User: The target is a DNA-binding protein from Hyphomicrobiales: MSETQKLLREIEEFVRVSPMSETTFGRKAVNDGKLVPRLRAGGSVTLEKAADIRRFIAANAATVAGHSPAVSANRDAEITGGAA
The starting antibody Fv, numbered sequentially along each chain, is: VH: EVQLLESGGGLVQPGGSLRLSCAVSGIDIEFAPINWVRQAPGKGLEWIGIIIVLDVTVYATWAKGRFTISRDNSKNTVYLQMNSLRAEDTAVYYCARAPGEEYKGRGLFLWGQGTLVTVSS VL: DIQMTQSPSSVSASVGDRVTITCQSSPSIDNSFLSWYQQKPGKAPKLLIYEASNLQSGVPSRFSGSGSGTDFTLTISSLQPEDFATYYCGGSSSDSFAFTFGGGTKVEIK

Here is the predicted structure of the unmutated complex.
Amino acid sequence: MSETQKLLREIEEFVRVSPMSETTFGRKAVNDGKLVPRLRAGGSVTLEKAADIRRFIAANAATVAGHSPAVSANRDAEITGGAA
Amino acid sequence: EVQLLESGGGLVQPGGSLRLSCAVSGIDIEFAPINWVRQAPGKGLEWIGIIIVLDVTVYATWAKGRFTISRDNSKNTVYLQMNSLRAEDTAVYYCARAPGEEYKGRGLFLWGQGTLVTVSS
Amino acid sequence: DIQMTQSPSSVSASVGDRVTITCQSSPSIDNSFLSWYQQKPGKAPKLLIYEASNLQSGVPSRFSGSGSGTDFTLTISSLQPEDFATYYCGGSSSDSFAFTFGGGTKVEIK
Repeated sequence: MSETQKLLREIEEFVRVSPMSETTFGRKAVNDGKLVPRLRAGGSVTLEKAADIRRFIAANAATVAGHSPAVSANRDAEITGGAA
Repeated sequence: EVQLLESGGGLVQPGGSLRLSCAVSGIDIEFAPINWVRQAPGKGLEWIGIIIVLDVTVYATWAKGRFTISRDNSKNTVYLQMNSLRAEDTAVYYCARAPGEEYKGRGLFLWGQGTLVTVSS
Repeated sequence: DIQMTQSPSSVSASVGDRVTITCQSSPSIDNSFLSWYQQKPGKAPKLLIYEASNLQSGVPSRFSGSGSGTDFTLTISSLQPEDFATYYCGGSSSDSFAFTFGGGTKVEIK
């Protein structure tokens, strides 16, 4: 499994059990509502963006549990080929 | 066929510790959400917590601090570590998962048969 | 964590009766996060209804779920002998992974 395929799987499984849509995930995590369709089409992200996405998953799970402040993910994202 | 099997229950003294196992067959647990639920004798169901992708865990407020969920992907097994046990922790402990892609929401579709933990002097 | 208040705590009914069980959440929850479970003595719970109103595969059509927001209902249209069991609602808010069960409703032979 490629690193991009692994990241996509992590996003998909998180969204399945969360109240958030794929579009909302992309928007909030990396300010890119088309993140998930782009990864499915064979796009990739930098290692830095992959780390940002994983941190968002961890922080948003805590926020969803009602124990942490909301985490803002309103940063412009740069999506590049590389990990696939 | 996907199956969940709890083990590790038994008799333990108050203040003791116990680790329960949820062995999973038929799927890879690295990505699968697994819940722990307990039921004291004659009482209702009580959600303990969940482990999701990236080993992120979420707990019921009452369980936080005493109970820890973890997993070992090489053994396809999820664990519930219980510390500082009390008489009120006496219960049947279940692991459960949400359905796969064919079902939406967070319904606990698949359950193990449970393992009994008795906390008594 | 959300509150799930289930009523009644028990009901005594005869075969053929219509049984209605209610579950009230505080705060309100999205239908996609509300489910109903059946449990018989000595057995693990079984999912009956997911997303408030969708029947799980293999569940008889006499079971139905309805409601939204804060008020949800499980209905058994004509009680059968195998339906004597304890029923639970369970759910989470749209903002939480945390899950909460209702207190349960025991359906007994009258």

Expert: All structures here, and all verdicts on whether binding strengthens, weakens or holds, are computed rather than measured.

User: What does heavy-chain Leu54 to Phe do?

Expert: Leu54, in CDR-H2, rests against target Glu10, Arg54 and Ile57. The swap ranks below the starting design. No reliable pose emerges, but a rigid ring may fit between these helical residues less well than leucine.

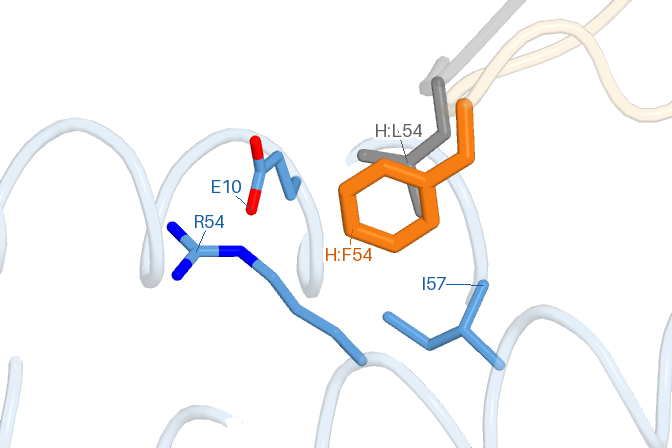
Heavy-chain Leu54 to Phe beside target Glu10, Arg54 and Ile57, with the old side chain gray, the new one orange and the target's residues blue. Each close-up shows one of several predicted models, with close polar atoms joined by dashes; the description keeps to bonds found in a majority of the models.

User: And light-chain Phe97 to Asp?

Expert: This CDR-L3 ring covers target Phe14, Val17, Ser18, Ala61 and Val64. Predicted binding is weaker. The pose is uncertain, though burying a charge on such a hydrophobic patch is probably costly.

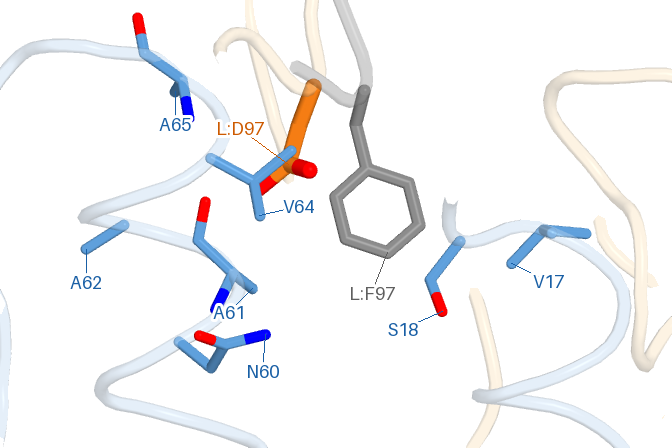
Light-chain Phe97 to Asp, overlaid on the earlier pose, near target Val17, Ser18, Ala61 and Val64.

User: What about light-chain Phe33 to Val, Ser94 to Lys and Phe97 to Tyr together?

Expert: Phe33, in CDR-L1, lies against target Ser18 and Pro19, Ser94 grazes that proline, and Phe97 covers the hydrophobic patch. The trio comes out behind in the prediction, without a dependable pose. Valine may leave the target loop less covered, but no swap is isolated.

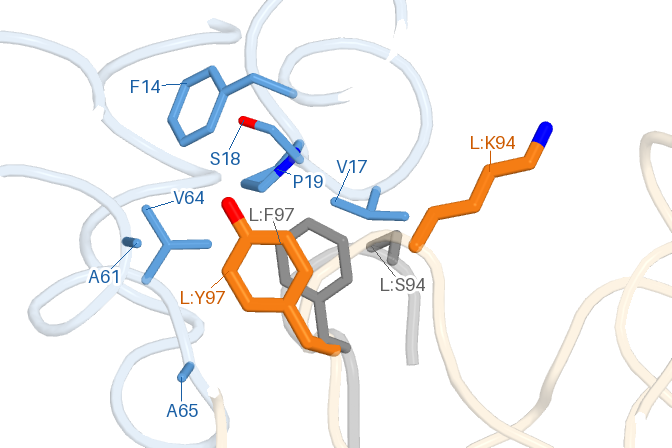
Light-chain Phe97 to Tyr and Ser94 to Lys near target Phe14, Val17, Pro19 and Ala61.

User: Heavy-chain Val56 to Ile?

Expert: Val56, in CDR-H2, touches target Ala58 and Ala61. The variant is predicted to bind more tightly and becomes the working design. Isoleucine keeps both contacts and reaches target Ile57, so its extra carbon plausibly fills space along the helix. Elsewhere, heavy-chain Lys104 gains hydrogen bonds to the target backbone at Ser18 and Met20, light-chain Ser94 settles against target Pro19, and light-chain Phe97 leaves target Ser18.

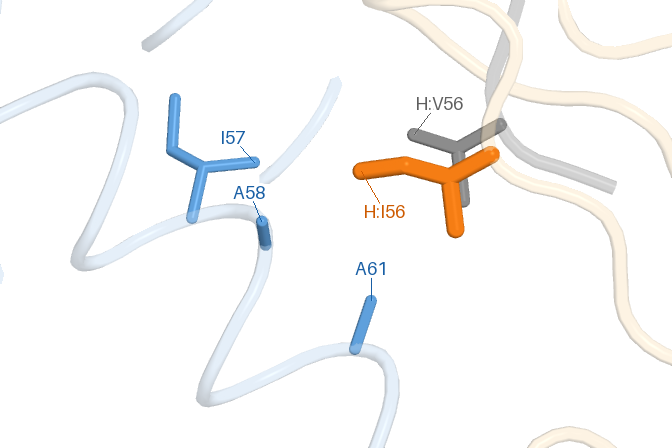
Heavy-chain Val56 to Ile beside target Ile57, Ala58 and Ala61.

User: How do heavy-chain Val53 to Pro and Tyr103 to Trp fare with light-chain Phe97 to Tyr?

Expert: Val53 contacts target Glu10, Tyr103 brushes target Arg16, and Phe97 still covers its patch. This round ranks far lower than the working design and cannot be placed reliably. Proline might distort CDR-H2, although either enlarged aromatic could also contribute.

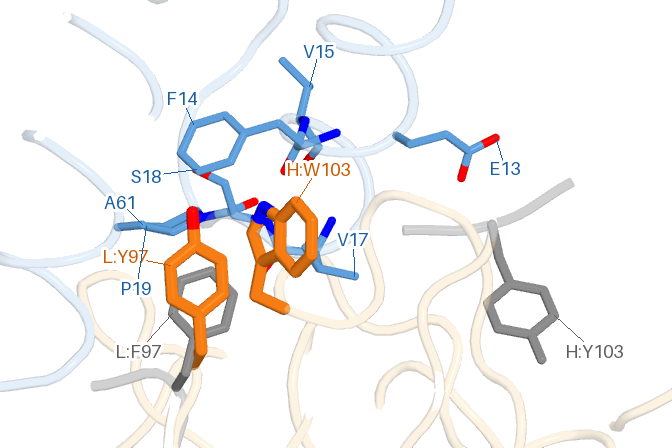
Light-chain Phe97 to Tyr and heavy-chain Tyr103 to Trp, overlaid on the earlier pose, near target Glu13, Phe14 and Val17.

User: Light-chain Ser96 to Ile?

Expert: In the working design, this CDR-L3 serine only skims target Val64. The swap is predicted to bind more weakly. Isoleucine meets target Asn60 and heavy-chain Val53 picks up target Glu13, so the contacts do not explain the drop.

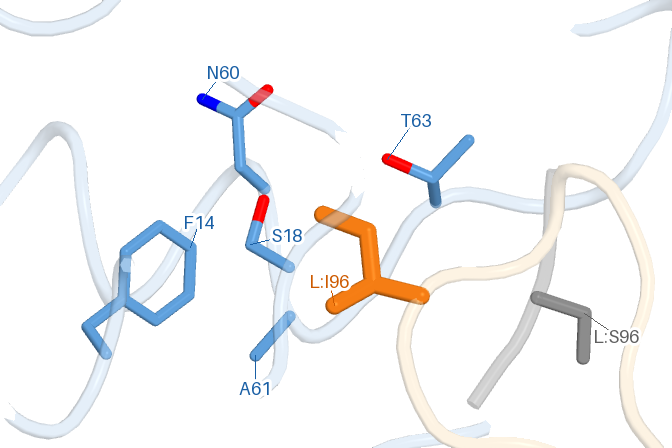
Light-chain Ser96 to Ile near target Asn60, Ala61 and Thr63, with the old binder overlaid on the new pose.

User: What happens with light-chain Phe33 to Tyr?

Expert: Phe33 sits against target Ser18 and Pro19. Predicted binding is much weaker, and the pose is unresolved. Only a hydroxyl is added, which suggests it lacks room or a hydrogen-bond partner beside this loop.

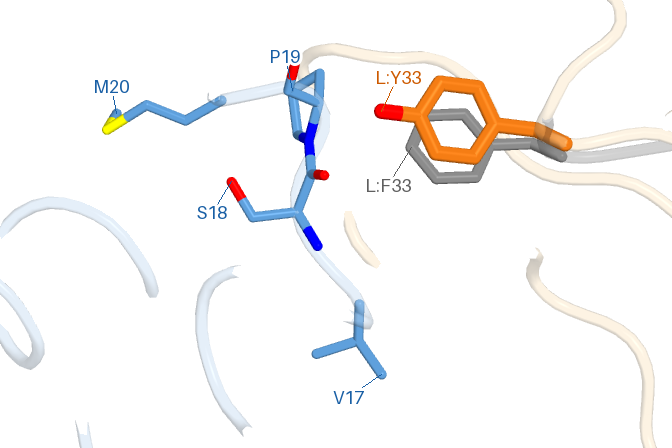
Light-chain Phe33 to Tyr, overlaid on the earlier pose, beside target Val17, Ser18, Pro19 and Met20.

User: Heavy-chain Lys104 to Gln?

Expert: This CDR-H3 lysine hydrogen-bonds to the target backbone at Val15, Ser18 and Met20 and leans on Arg16 and Pro19. Glutamine ranks lower. It holds no steady contact, and the pose shifts, parting heavy-chain Val53 from target Glu10 and light-chain Ser94 from target Pro19. Lysine's charged tip probably caps exposed carbonyls at the helix end, a job less suited to shorter, neutral glutamine.

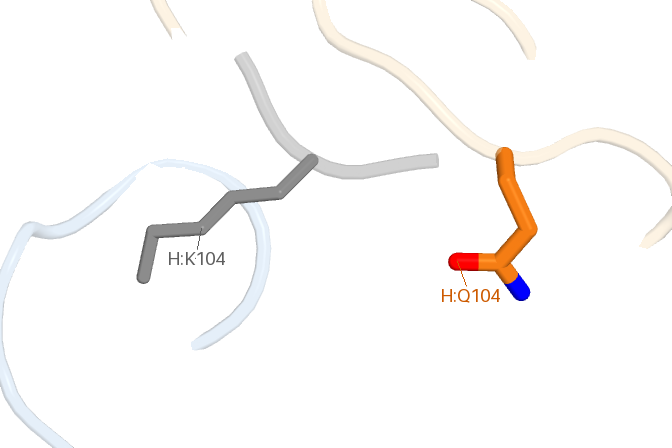
Heavy-chain Lys104 to Gln, with the old binder overlaid on the new pose and no target residue close enough to draw.

User: Suppose the round combines heavy-chain Phe31 to Asp, Pro33 to Met and Val58 to Ile?

Expert: Phe31, in CDR-H1, spans target Met1, Lys6, Arg9 and Glu10, while Pro33 touches target Val17 and Val58 target Ala65. The combination falls far behind in the prediction, with no trustworthy pose. Trading a broad ring for a negative charge near target Glu10 is one possible cause.

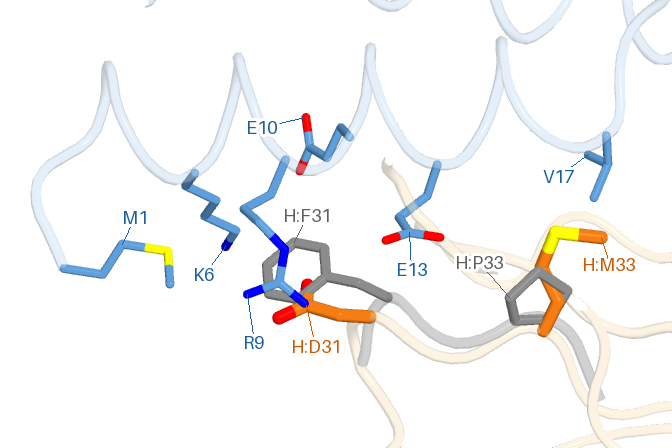
Heavy-chain Phe31 to Asp and Pro33 to Met, overlaid on the earlier pose, near target Lys6, Arg9, Glu10 and Val17.

User: Heavy-chain Tyr103 to Leu and Gly105 to Tyr, plus light-chain Ser94 to Lys?

Expert: Tyr103 grazes target Arg16, Gly105 shares a backbone-to-backbone hydrogen bond with it, and Ser94 rests on target Pro19. These rank far lower. Placement is uncertain, but a bulky ring replacing glycine could keep the backbones apart.

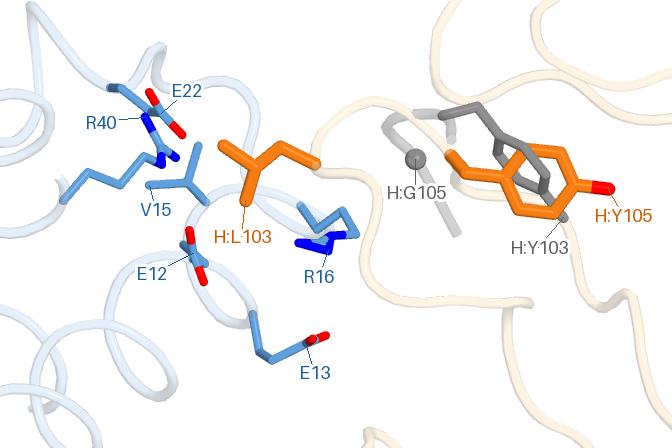
Heavy-chain Tyr103 to Leu and Gly105 to Tyr, overlaid on the earlier pose, near target Glu13, Val15 and Arg16.

User: What of heavy-chain Phe31 to Gln and Ile52 to Trp with light-chain Phe33 to Tyr?

Expert: Phe31 covers the target's first helix, Ile52 touches target Phe14, and Phe33 meets target Ser18 and Pro19. The variant is predicted to bind far more weakly and has no convincing pose. The tyrosine swap does similar damage alone, so the other two cannot be judged.

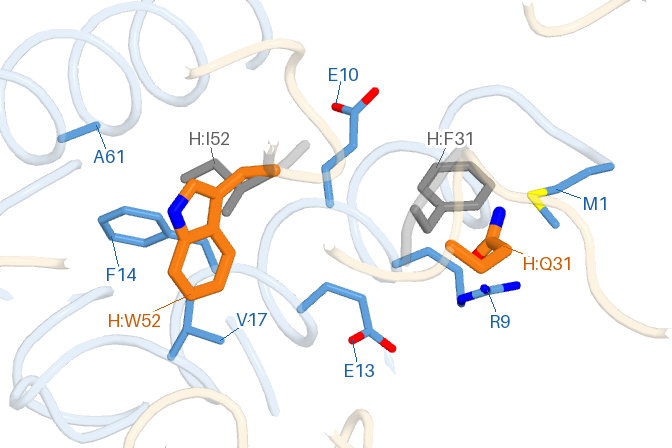
Heavy-chain Phe31 to Gln and Ile52 to Trp, overlaid on the earlier pose, near target Arg9, Glu10 and Phe14.

User: Heavy-chain Val58 to Phe, Tyr103 to Asp and Arg106 to Lys?

Expert: Val58 contacts target Ala65, Tyr103 brushes target Arg16, and Arg106 hydrogen-bonds to the backbone of target Val17. The set ranks much lower, with its pose in doubt. Lysine may miss arginine's bond, though the added bulk or negative charge could matter too.

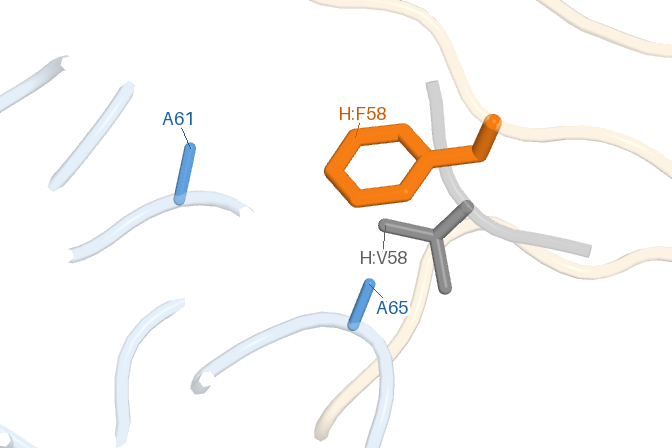
Heavy-chain Val58 to Phe beside target Ala61 and Ala65.

User: How about heavy-chain Tyr103 to Arg with light-chain Asp95 to Ser and Phe97 to Leu?

Expert: Tyr103 skims target Arg16, Asp95 skims target Val64, and Phe97 covers target Phe14, Val17, Ala61 and Val64. This round comes out far ahead in the prediction, and all three swaps enter the working design. Arg103 still only grazes target Arg16, Ser95 lightly touches target Ala62, Thr63 and Val64, and Leu97 keeps target Val17 and Ala61. Heavy-chain Glu101 gains a backbone hydrogen bond to target Arg16. Leucine may fit the patch more easily, or CDR-H3 may sit better, but the credit cannot be divided.

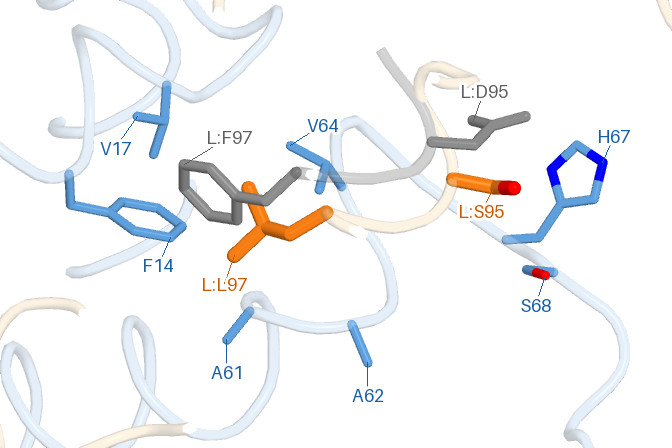
Light-chain Phe97 to Leu and Asp95 to Ser near target Phe14, Val17, Ala61, Ala62 and Val64.

User: Heavy-chain Pro33 to Leu, with light-chain Leu34 to Phe and Ser93 to Pro?

Expert: Pro33 now hardly reaches target Glu13 and Val17, and neither light-chain residue has a steady target contact. Predicted binding is stronger, so the working design takes all three. Leu33 presses on target Val17, while Phe34 and Pro93 stay off the interface. Heavy-chain Glu30 loses its salt bridge to target Lys6, heavy-chain Ile52 leaves target Phe14, and heavy-chain Lys104 loses its bond to target Val15. Better hydrophobic packing or reshaped light-chain loops might outweigh those losses.

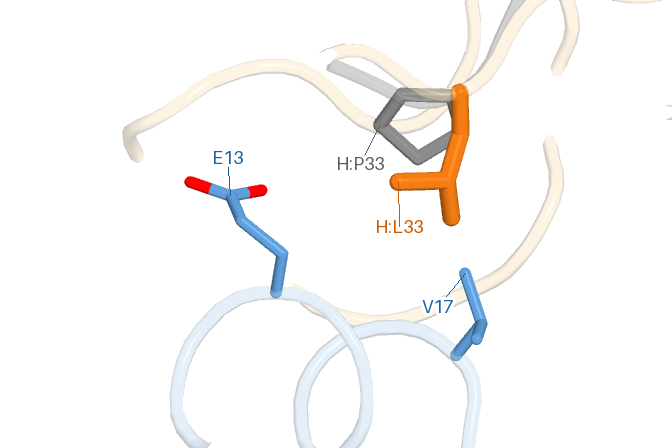
Heavy-chain Pro33 to Leu beside target Glu13 and Val17.

User: And heavy-chain Phe31 to His and Arg103 to Lys, plus light-chain Ser95 to Gly?

Expert: Phe31 still spans target Met1, Lys6, Arg9 and Glu10, Arg103 brushes target Arg16, and Ser95 brushes target Thr63 and Gly66. The variant ranks far lower and yields no reliable pose. Smaller, more polar histidine may cover the helix poorly, and glycine may loosen CDR-L3.

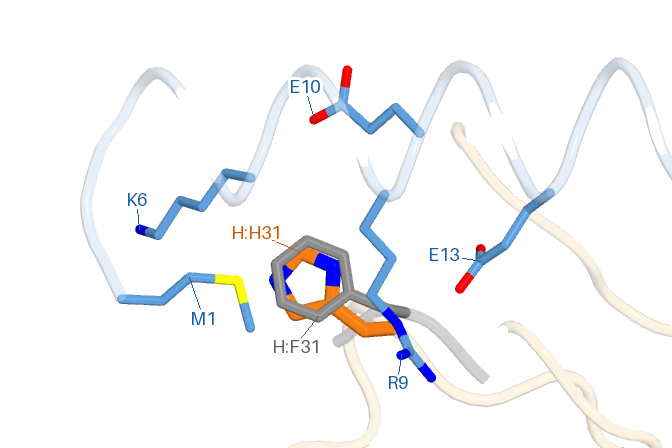
Heavy-chain Phe31 to His beside target Met1, Lys6, Arg9 and Glu10.

User: Heavy-chain Tyr59 to Gln, Pro99 to Leu and Gly105 to Glu?

Expert: Tyr59 has no steady target contact, Pro99 rests on target Arg16 and Val17, and Gly105 bonds to that arginine's backbone. Predicted binding is much weaker. The pose shifts, and none of the new residues holds the target. Heavy-chain Glu101 and Arg106 and light-chain Phe33 lose contacts with target Arg16, Val17 and Pro19, respectively. Heavy-chain Phe31 gains target Glu13, and heavy-chain Glu30 regains target Lys6 but nears the like-charged target Glu10. Larger side chains probably dislodge CDR-H3.

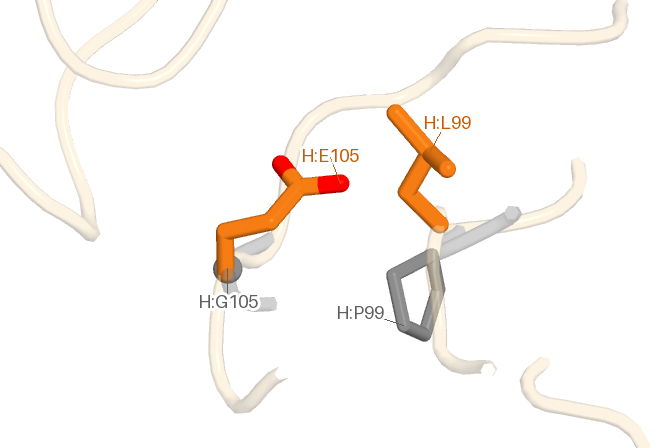
Heavy-chain Pro99 to Leu and Gly105 to Glu, with the old binder overlaid on the new pose and no target residue close enough to draw.

User: Which design ranks highest overall?

Expert: It carries heavy-chain Leu33, Ile56 and Arg103 with light-chain Phe34, Pro93, Ser95 and Leu97. It ranks far above the start, and its interface is confidently predicted.
Its sequence is: VH: EVQLLESGGGLVQPGGSLRLSCAVSGIDIEFALINWVRQAPGKGLEWIGIIIVLDITVYATWAKGRFTISRDNSKNTVYLQMNSLRAEDTAVYYCARAPGEERKGRGLFLWGQGTLVTVSS VL: DIQMTQSPSSVSASVGDRVTITCQSSPSIDNSFFSWYQQKPGKAPKLLIYEASNLQSGVPSRFSGSGSGTDFTLTISSLQPEDFATYYCGGSPSSSLAFTFGGGTKVEIK

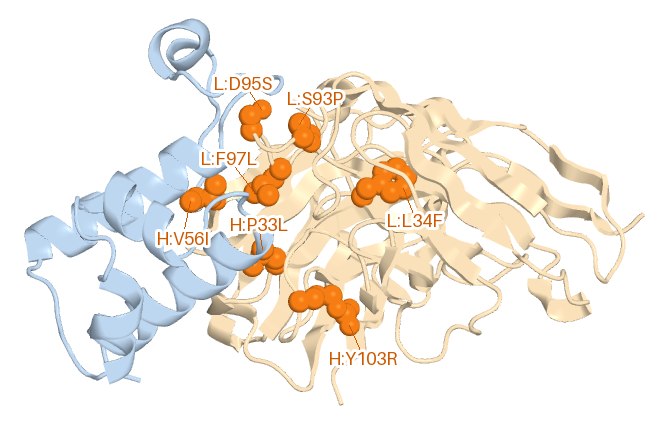
The whole final complex, with the target pale blue, the binder pale orange and side chains that differ from the start as orange spheres.

User: What does this target want from a binder?

Expert: The predictions favor aliphatic side chains against the target's helices: heavy-chain Leu54 and Ile56 around target Ile57, and heavy-chain Leu33 and light-chain Leu97 on target Val17, though those two arrive only in combinations. They favor keeping phenylalanine at light-chain 33 against target Pro19 and, less certainly, at heavy-chain 31 across the first helix.

Where that helix ends, they favor hydrogen bonds to the target backbone from heavy-chain Lys104, probably supported by its neighbors Gly105 and Arg106. They disfavor phenylalanine at heavy-chain 54, glutamine at heavy-chain 104, and light-chain Tyr33, Ile96 or Asp97. Combined swaps also argue against bulk at heavy-chain 105.